# Shaping a minibinder for a Veillonella mannose-6-phosphate isomerase domain protein

A surface built mostly of beta strands poses a mixed chemical problem. At this site, leucine and tyrosine side chains lie among acidic and basic ones, so a helical binder must cover greasy surface while accommodating charges that are costly to take out of water. The target is a mannose-6-phosphate isomerase type II C-terminal domain-containing protein from Veillonella, possibly just one domain of it.

Target sequence: MIELKTSSVKINEIVERPWGYYRVLEWQKNYVLKHIVISINSKISLQLHLLRNELWYVYSGTGLVTLDDLKFIICPDNIILIPRNHIHRLENISNTPLQILELQEGDYIDENDIIRIDDAYGRV

Starting minibinder, 75 residues: NLMTKEEAREVFERLLKAFSKGIDPELAEKFTKEFYDFLEERKDEEEVDENDLIILLAKQLIQVYMHLEEEAKKQ

Predicted structure:
């Protein structure tokens, strides 16, 4: 099995999620740029990635980050590194959308590289 | 969303300030030139599409990350 699945990533297309939406701004073999918008009263589920590091820049809003056993608040212009293999969650704790610019970096970026620890929205 | 060019400048300056401790003057100058080129490309427009600004800033974020990775290797 040497034929790889052809990528169908659509740049700038809004991808809706229960917590808000994201769009892919650029996709390369070893990095992906995303704009992530988390709605008020919403959070991205506790998760980890095996193959990629993530760097977050806070464009607007205020968030609560869980990183392994740590919890901390992030504000506009903060920069956060999420190393691969570390459990993390991002929650919007502001009254406005939480907007993040996210760089994913690794030798091989795969959208299926996600292990969700919980699902705050209870989807079956 | 649309924003004024002055609002766009304020956003860019916040990002540049946030990165200033982690990058050298040459990279900061490059980012500044890229922003002024971005405005020059839109000189006939009254406002800036915020999504276009977000794309510019996100691409500068890649360059900061790569620069920080290189500097960490010099330790």
């Amino acid at each position: 099995m040497i034929e790889l699945k052809t990528s169908s990533v659509k740049i700038n297309e809004i991808v809706e999620r229960p917590w808000g939406y994201y769009r892919v701004l650029e996709w390369q073999k070893n990095y992906v740029l995303k704009h992530i918008v988390i709605s008020i009263n919403s959070k991205i589920s506790l998760q980890l990635h095996l193959l990629r590091n993530e760097l977050w820049y806070v464009y607007s809003g205020t968030g609560l980050v869980t990183l392994d056993d740590l919890k901390f608040i992030i504000c506009p212009d903060n920069i956060i590194l999420i190393p691969r293999n570390h459990i993390h969650r991002l929650e919007n704790i502001s009254n406005t959308p939480l907007q993040i610019l996210e760089l994913q970096e690794g030798d091989y970026i795969d959208e299926n590289d996600i292990i969700r620890i919980d699902d705050a929205y209870g989807r079956v | 969303n649309l924003m004024t060019k002055e609002e766009a400048r304020e956003v860019f300056e916040r990002l540049l300030k946030a990165f200033s401790k982690g990058i050298d003057p040459e990279l900061a100058e490059k980012f500044t030139k890229e922003f002024y080129d971005f405005l020059e490309e839109r000189k006939d427009e009254e406002e800036v599409d915020e999504n276009d600004l977000i794309i510019l800033l996100a691409k500068q974020l890649i360059q900061v990350y790569m620069h920080l990775e290189e500097e960490a290797k010099k330790q």

Every structure and every effect on binding described here comes from computation, with nothing measured at the bench. Each mutant is made from the baseline, the best design so far, and compared with it. All mutations are in the binder.

Mutant 1. Q: Binder Tyr65, on helix 3, lies against target Leu55, Leu103 and Glu105 and hydrogen-bonds to that glutamate. What does p.Tyr65Glu do? A: It ranks worse, and the baseline stays. No reliable pose emerges, but removing a ring from the leucines and placing an acid near another acid are both plausible costs.

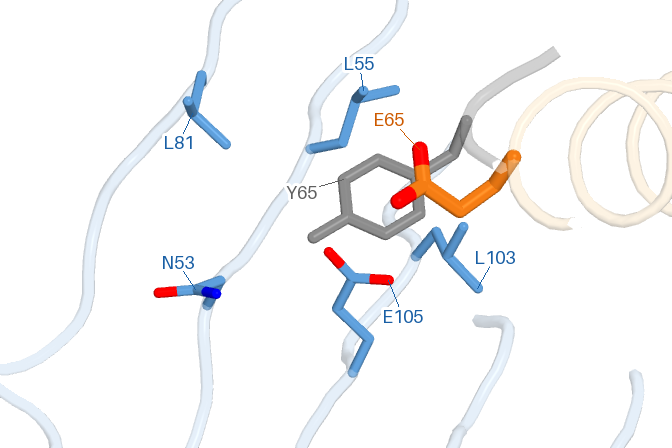
Close-up of p.Tyr65Glu, with the old side chain in gray, the new one in orange and target residues, including Leu55, Leu103 and Glu105, in blue. Throughout, dashed lines are the polar contacts of just the one model drawn; some don't hold up in repeat predictions, and the text doesn't count them.

Mutant 2. Q: What if p.Tyr65Phe removes only the hydroxyl that bonds to target Glu105? A: Predicted affinity is about the same, so tyrosine stays. Phenylalanine loses the hydrogen bond but still meets target Leu55, Leu103 and Glu105, suggesting that the ring does most of the work.

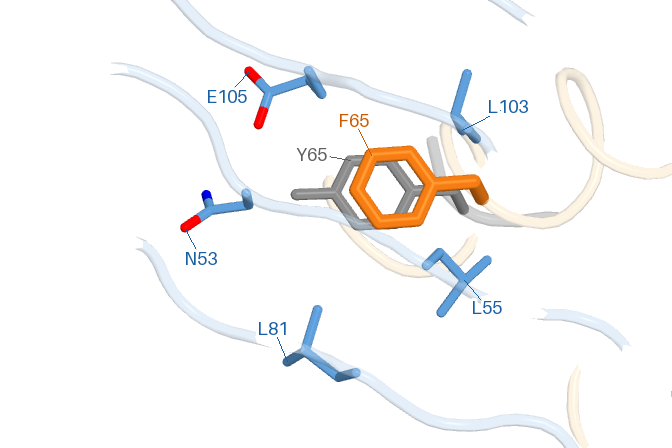
The p.Tyr65Phe site beside target Leu55, Leu103 and Glu105.

Mutant 3. Q: Binder Ala18, on helix 1, rests against target Asp77. How does p.Ala18Tyr fare? A: It underperforms in silico. The complex cannot be modelled with confidence, so crowding by the much larger side chain is only a possible cause.

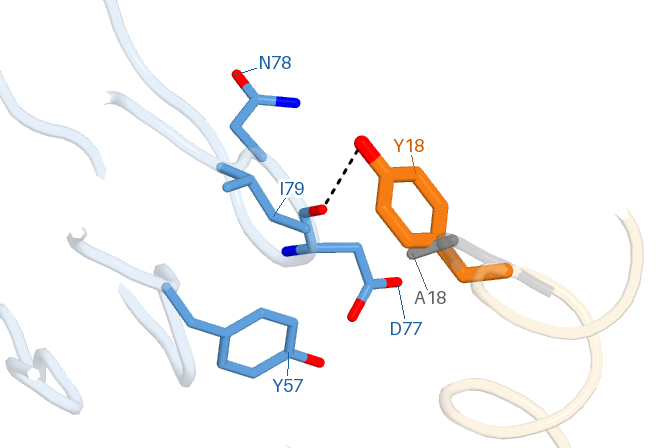
A view of p.Ala18Tyr with target Tyr57, Asp77, Asn78 and Ile79.

Mutant 4. Q: Binder Ile54, on helix 3, contacts target His35 and Tyr59. What follows from p.Ile54Arg? A: The mutant is predicted to bind worse. Its placement is uncertain, but a long, charged side chain may be a poor substitute for compact hydrocarbon against these rings.

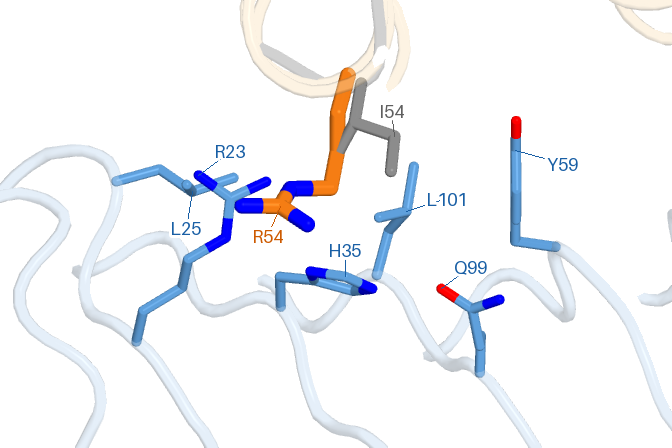
The p.Ile54Arg mutant laid onto the earlier design's pose, with target residues including His35 and Tyr59.

Mutant 5. Q: Binder Glu50, also on helix 3, touches target Tyr59 and forms a hydrogen bond with it. What is the effect of p.Glu50Tyr? A: Predicted affinity decreases. There is no trustworthy pose to inspect, and either the lost carboxylate or the added bulk could be responsible.

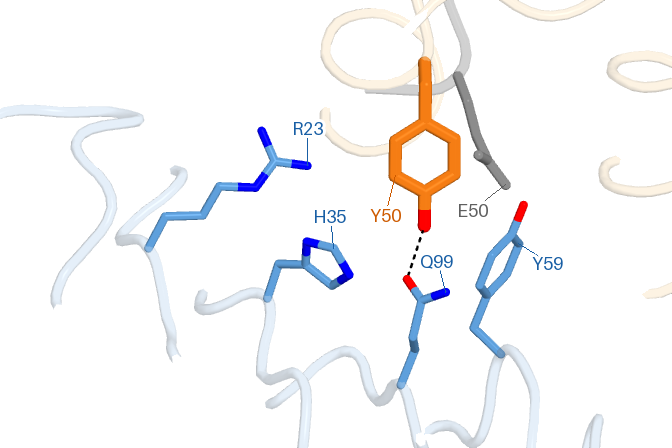
The p.Glu50Tyr mutation among target Arg23, His35, Tyr59 and Gln99.

Mutant 6. Q: How does p.Ala18Trp, replacing the methyl group next to target Asp77, compare with the baseline? A: It ranks worse. As with tyrosine, no dependable arrangement is found, which fits the idea that room is limited here.

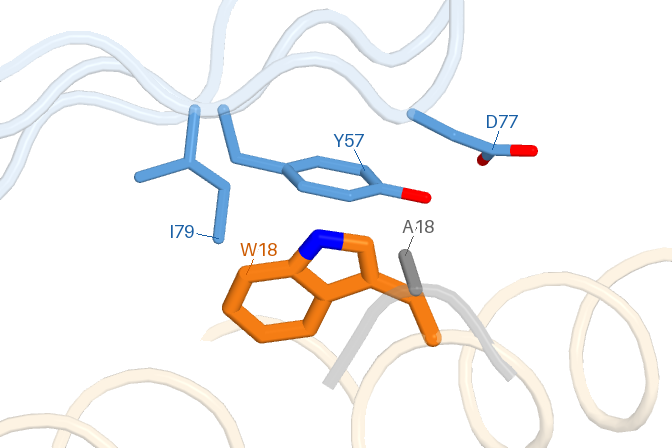
Close-up of p.Ala18Trp with target Tyr57, Asp77 and Ile79.

Mutant 7. Q: Binder Arg14, on helix 1, leans on target Asp77 and forms a salt bridge with it. What happens with p.Arg14Leu? A: The mutation is predicted to destabilize the complex. The new contacts are uncertain, but leucine cannot pair with an acid, so the missing salt bridge is a likely cause.

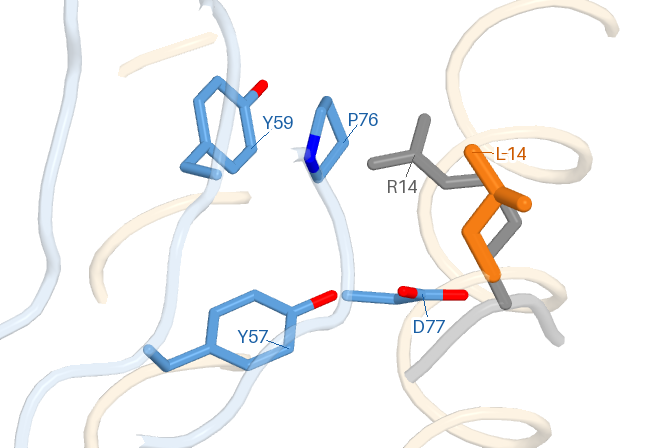
The p.Arg14Leu site with target Tyr57, Tyr59, Pro76 and Asp77.

Mutant 8. Q: Binder Ile62, on helix 3, sits against target Tyr31 and Leu33. What does p.Ile62Arg do? A: It outperforms the starting design in silico by a wide margin and becomes the baseline. Arginine keeps the contact with target Tyr31 and trades Leu33 for Leu103, while binder Val11 now reaches target Tyr59. Its positive charge may suit a neighbourhood that includes target Glu26, but no salt bridge to it appears, and the contacts do not fully explain so large a gain.

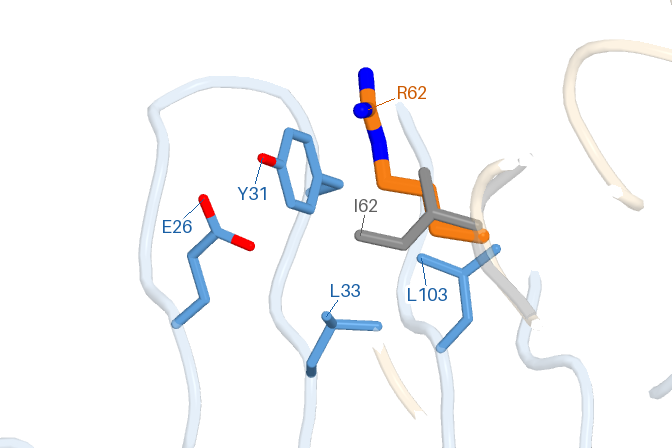
A view of p.Ile62Arg with target Glu26, Tyr31, Leu33 and Leu103.

Mutant 9. Q: With binder Arg62 carried forward, Glu50 still hydrogen-bonds to target Tyr59. How does p.Glu50Trp fare? A: It is predicted to bind far worse. Tryptophan also bonds to target Tyr59 and adds contact with His35. Binder Ile54 shifts from target His35 to Leu25 and Leu101, and binder Tyr65 loses its hydrogen bond to target Glu105. The extra packing apparently cannot make up for the lost charge or the disturbed neighbours.

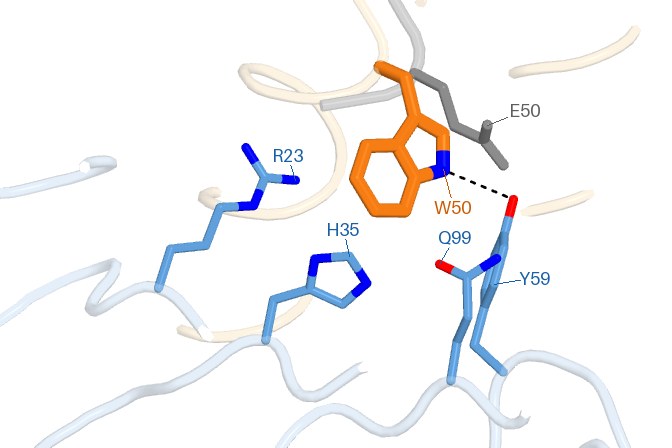
The p.Glu50Trp mutation beside target Arg23, His35, Tyr59 and Gln99.

Mutant 10. Q: Binder Arg62 lies along target Tyr31 and Leu103. What comes of p.Arg62Phe? A: Predicted affinity decreases sharply. Phenylalanine keeps both partners and adds target Leu33, so arginine probably supplies something beyond packing, such as charge or flexibility.

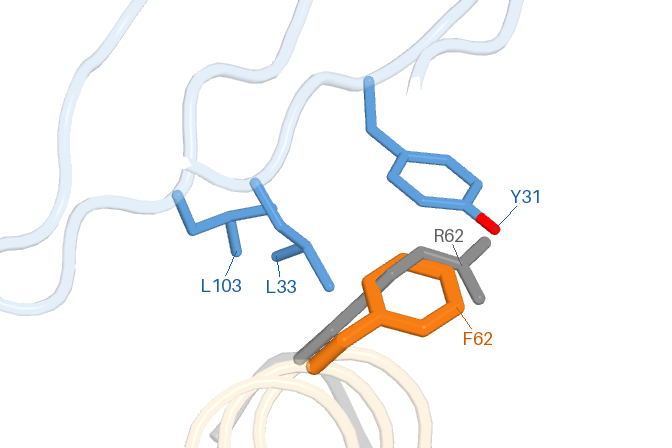
Close-up of p.Arg62Phe with target Tyr31, Leu33 and Leu103.

Mutant 11. Q: Binder Leu68, on helix 3, makes no consistent contact with the target. What does p.Leu68Met do? A: It ranks about the same and is not kept. Methionine finds no lasting partner either, which probably explains the indifference.

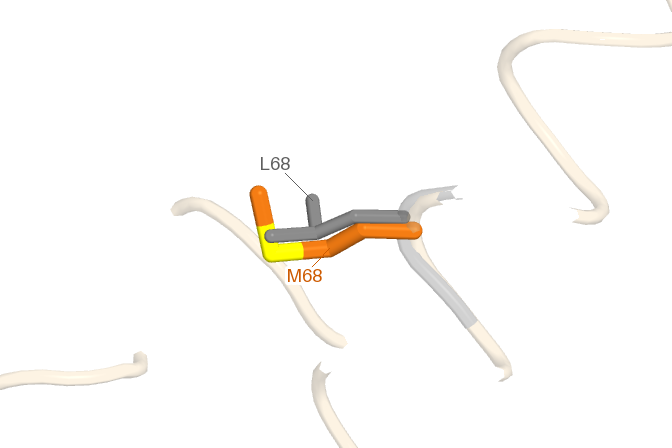
The p.Leu68Met site, with no target residue near enough to draw.

Mutant 12. Q: What if p.Glu50Asn puts a shorter, neutral side chain in place of the acid that touches and bonds to target Tyr59? A: The mutant ranks far worse. Asparagine retains a hydrogen bond to that tyrosine but no longer packs against it. Together with the aromatic replacements, this suggests that glutamate's charge and shape matter beyond the hydrogen bond alone.

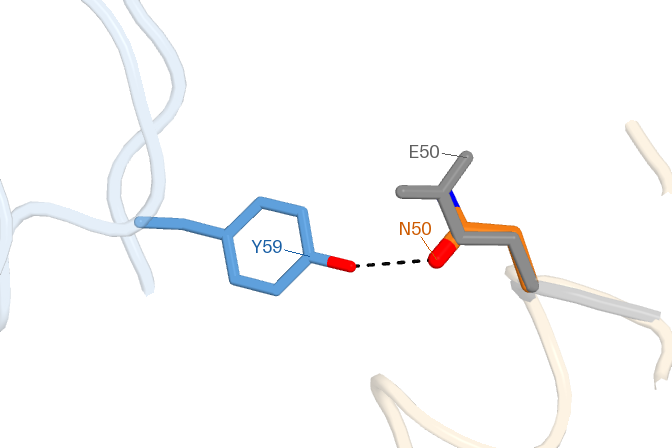
A view of p.Glu50Asn next to target Tyr59.

Mutant 13. Q: Binder Asn51, on helix 3, contacts target Arg23 and hydrogen-bonds to it. How does p.Asn51Asp compare? A: It performs about equally in silico, and asparagine stays. Aspartate keeps the contact, with a salt bridge and a hydrogen bond involving the backbone. The cost of stripping water from the charges may offset their attraction.

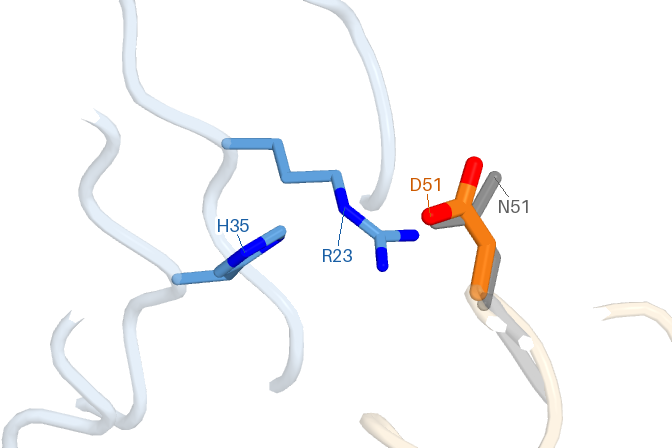
The p.Asn51Asp mutation with target Arg23 and His35.

Mutant 14. Q: Binder Ile55, on helix 3, only grazes target Asn12 and Leu25. What is the effect of p.Ile55Leu? A: Predicted affinity is essentially unchanged, so the baseline stands. The new side chain settles against target Leu25, but exchanging such similar hydrocarbons seems to matter little.

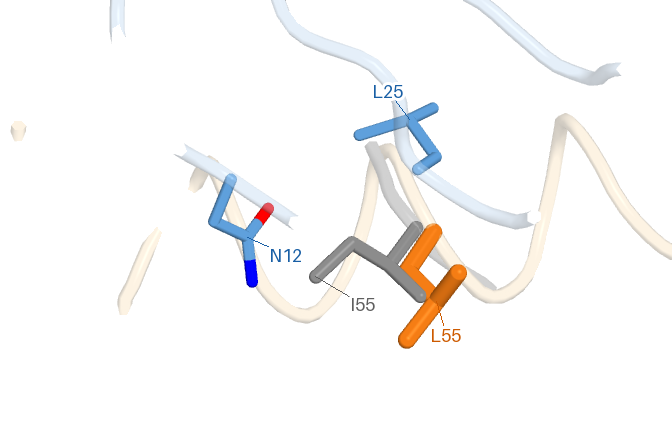
Close-up of p.Ile55Leu with target Asn12 and Leu25.

Mutant 15. Q: Binder Leu61, on helix 3, nestles among target Leu55, Tyr57 and Leu101. What happens with p.Leu61Trp? A: It ranks about level with the baseline and is not adopted. Tryptophan keeps those partners and adds target Leu33, Trp56, Glu102 and Leu103. Binder Ala58 gains target Leu101, and target Glu26 gains a contact with binder Lys59 and a salt bridge with binder Arg62. However, binder Phe19 and Tyr65 stop packing against target Ile79 and Glu105, respectively, and binder Asn51 loses its hydrogen bond to target Arg23. The gains and losses may cancel.

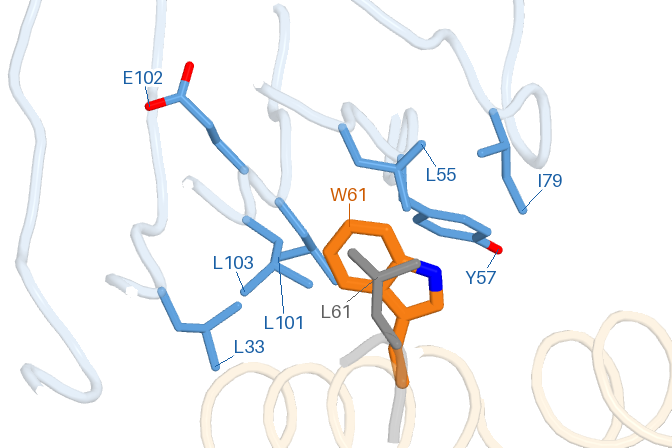
The p.Leu61Trp site among target residues including Leu33, Leu55, Tyr57, Leu101 and Leu103.

Mutant 16. Q: In this baseline, binder Ala18 just brushes target Tyr57, Asp77 and Ile79. What does p.Ala18Leu do? A: It is predicted to bind worse. Leucine presses on target Tyr57 and Ile79, and binder Asn51, Ala58 and Lys59 pick up contacts. Meanwhile, binder Val11 leaves target Tyr59, binder Arg14 loses its hydrogen bond to that tyrosine's backbone, and binder Leu61 leaves target Leu101. Extra bulk here seems to nudge the binder out of position.

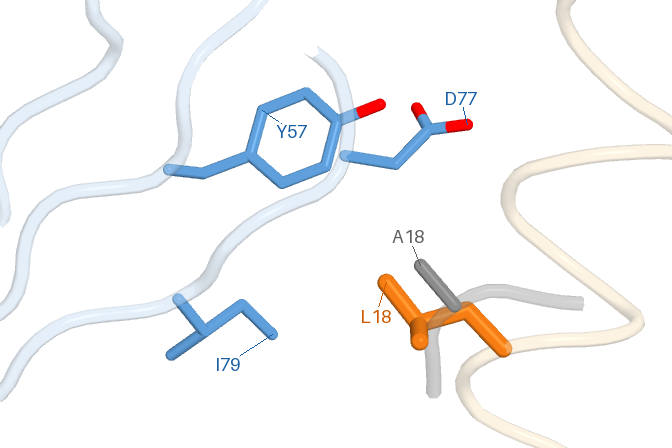
A view of p.Ala18Leu with target Tyr57, Asp77 and Ile79.

Mutant 17. Q: How does p.Arg62Trp fare, replacing the arginine that contacts target Tyr31 and Leu103? A: It underperforms in silico. Tryptophan spreads across target Tyr31, Leu33, Leu103 and Glu105. As with phenylalanine, broader coverage appears not to replace a flexible, positive side chain.

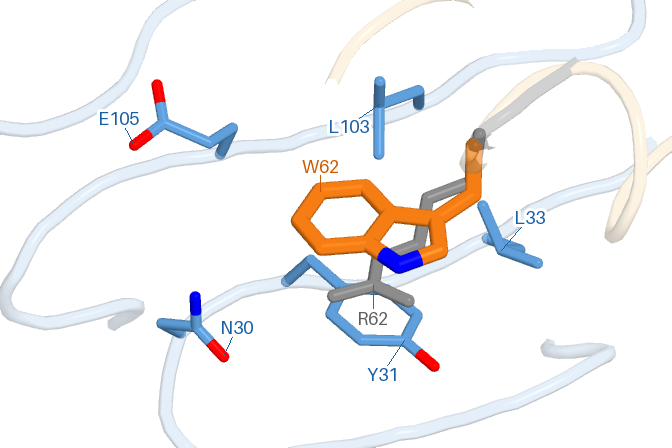
The p.Arg62Trp mutation beside target Asn30, Tyr31, Leu33, Leu103 and Glu105.

Mutant 18. Q: Binder Arg14 pairs with target Asp77 and hydrogen-bonds to the backbone of target Tyr59. What follows from p.Arg14Ile? A: It is predicted to destabilize the complex greatly. Isoleucine still touches the aspartate but makes neither polar interaction. Like the leucine result, this points to arginine's charged tip as the valuable part.

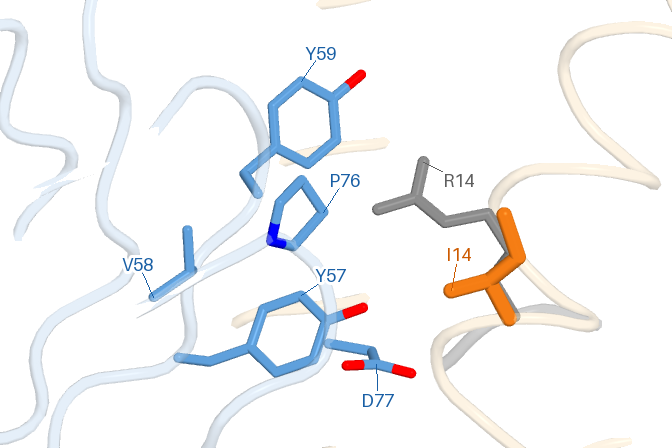
Close-up of p.Arg14Ile with target residues including Tyr59 and Asp77.

Mutant 19. Q: Binder Leu15, on helix 1, rests on target Tyr57. What is the effect of p.Leu15Ala? A: Predicted affinity increases, and this mutant becomes the baseline. Alanine still touches target Tyr57, and binder Leu57 now meets target Tyr59, although binder Tyr65 loses its hydrogen bond to target Glu105. The smaller side chain may let the helices sit more comfortably on the strands.

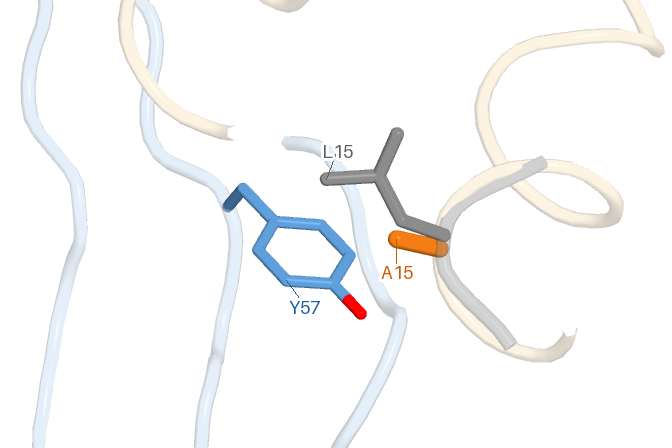
The p.Leu15Ala site next to target Tyr57.

The best design overall is p.Leu15Ala/p.Ile62Arg, which ranks far better than the start and has a confidently predicted interface.

Final sequence: NLMTKEEAREVFERALKAFSKGIDPELAEKFTKEFYDFLEERKDEEEVDENDLIILLAKQLRQVYMHLEEEAKKQ

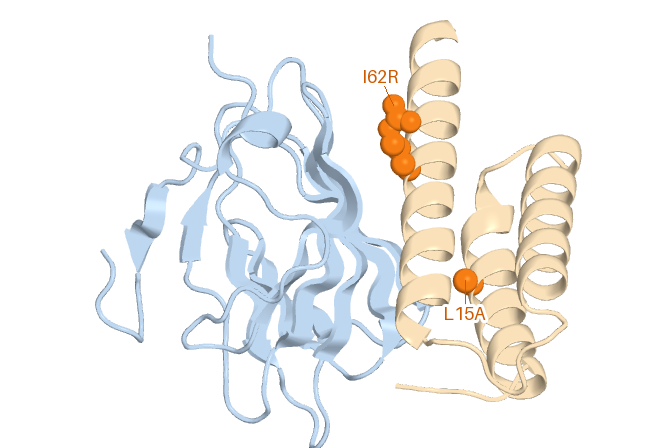
The whole final complex, with the target in pale blue, the binder in pale orange and the side chains changed by p.Leu15Ala/p.Ile62Arg as orange spheres.

What does this target want from a binder? On helix 1, the predictions favor arginine at position 14, paired with target Asp77, and small side chains at positions 15 and 18, facing target Tyr57 and Asp77. On helix 3, they favor glutamate at position 50 against target Tyr59 and arginine at position 62 against target Tyr31 and Leu103.

Much of the remaining modelled interface is hydrophobic packing. Binder Ile54 meets target His35 and Tyr59. Leucine or tryptophan at binder position 61 covers target Leu55, Tyr57 and Leu101, and tyrosine or phenylalanine at binder position 65 covers target Leu55 and Leu103. Conservative swaps at binder positions 51, 55 and 68 make little predicted difference.

The predictions disfavor bulk at binder position 18, arginine at 54, glutamate at 65, and every neutral replacement tried for the charged residues at 14, 50 and 62. They appear to reward suitable size and charge at each position more than additional contacts.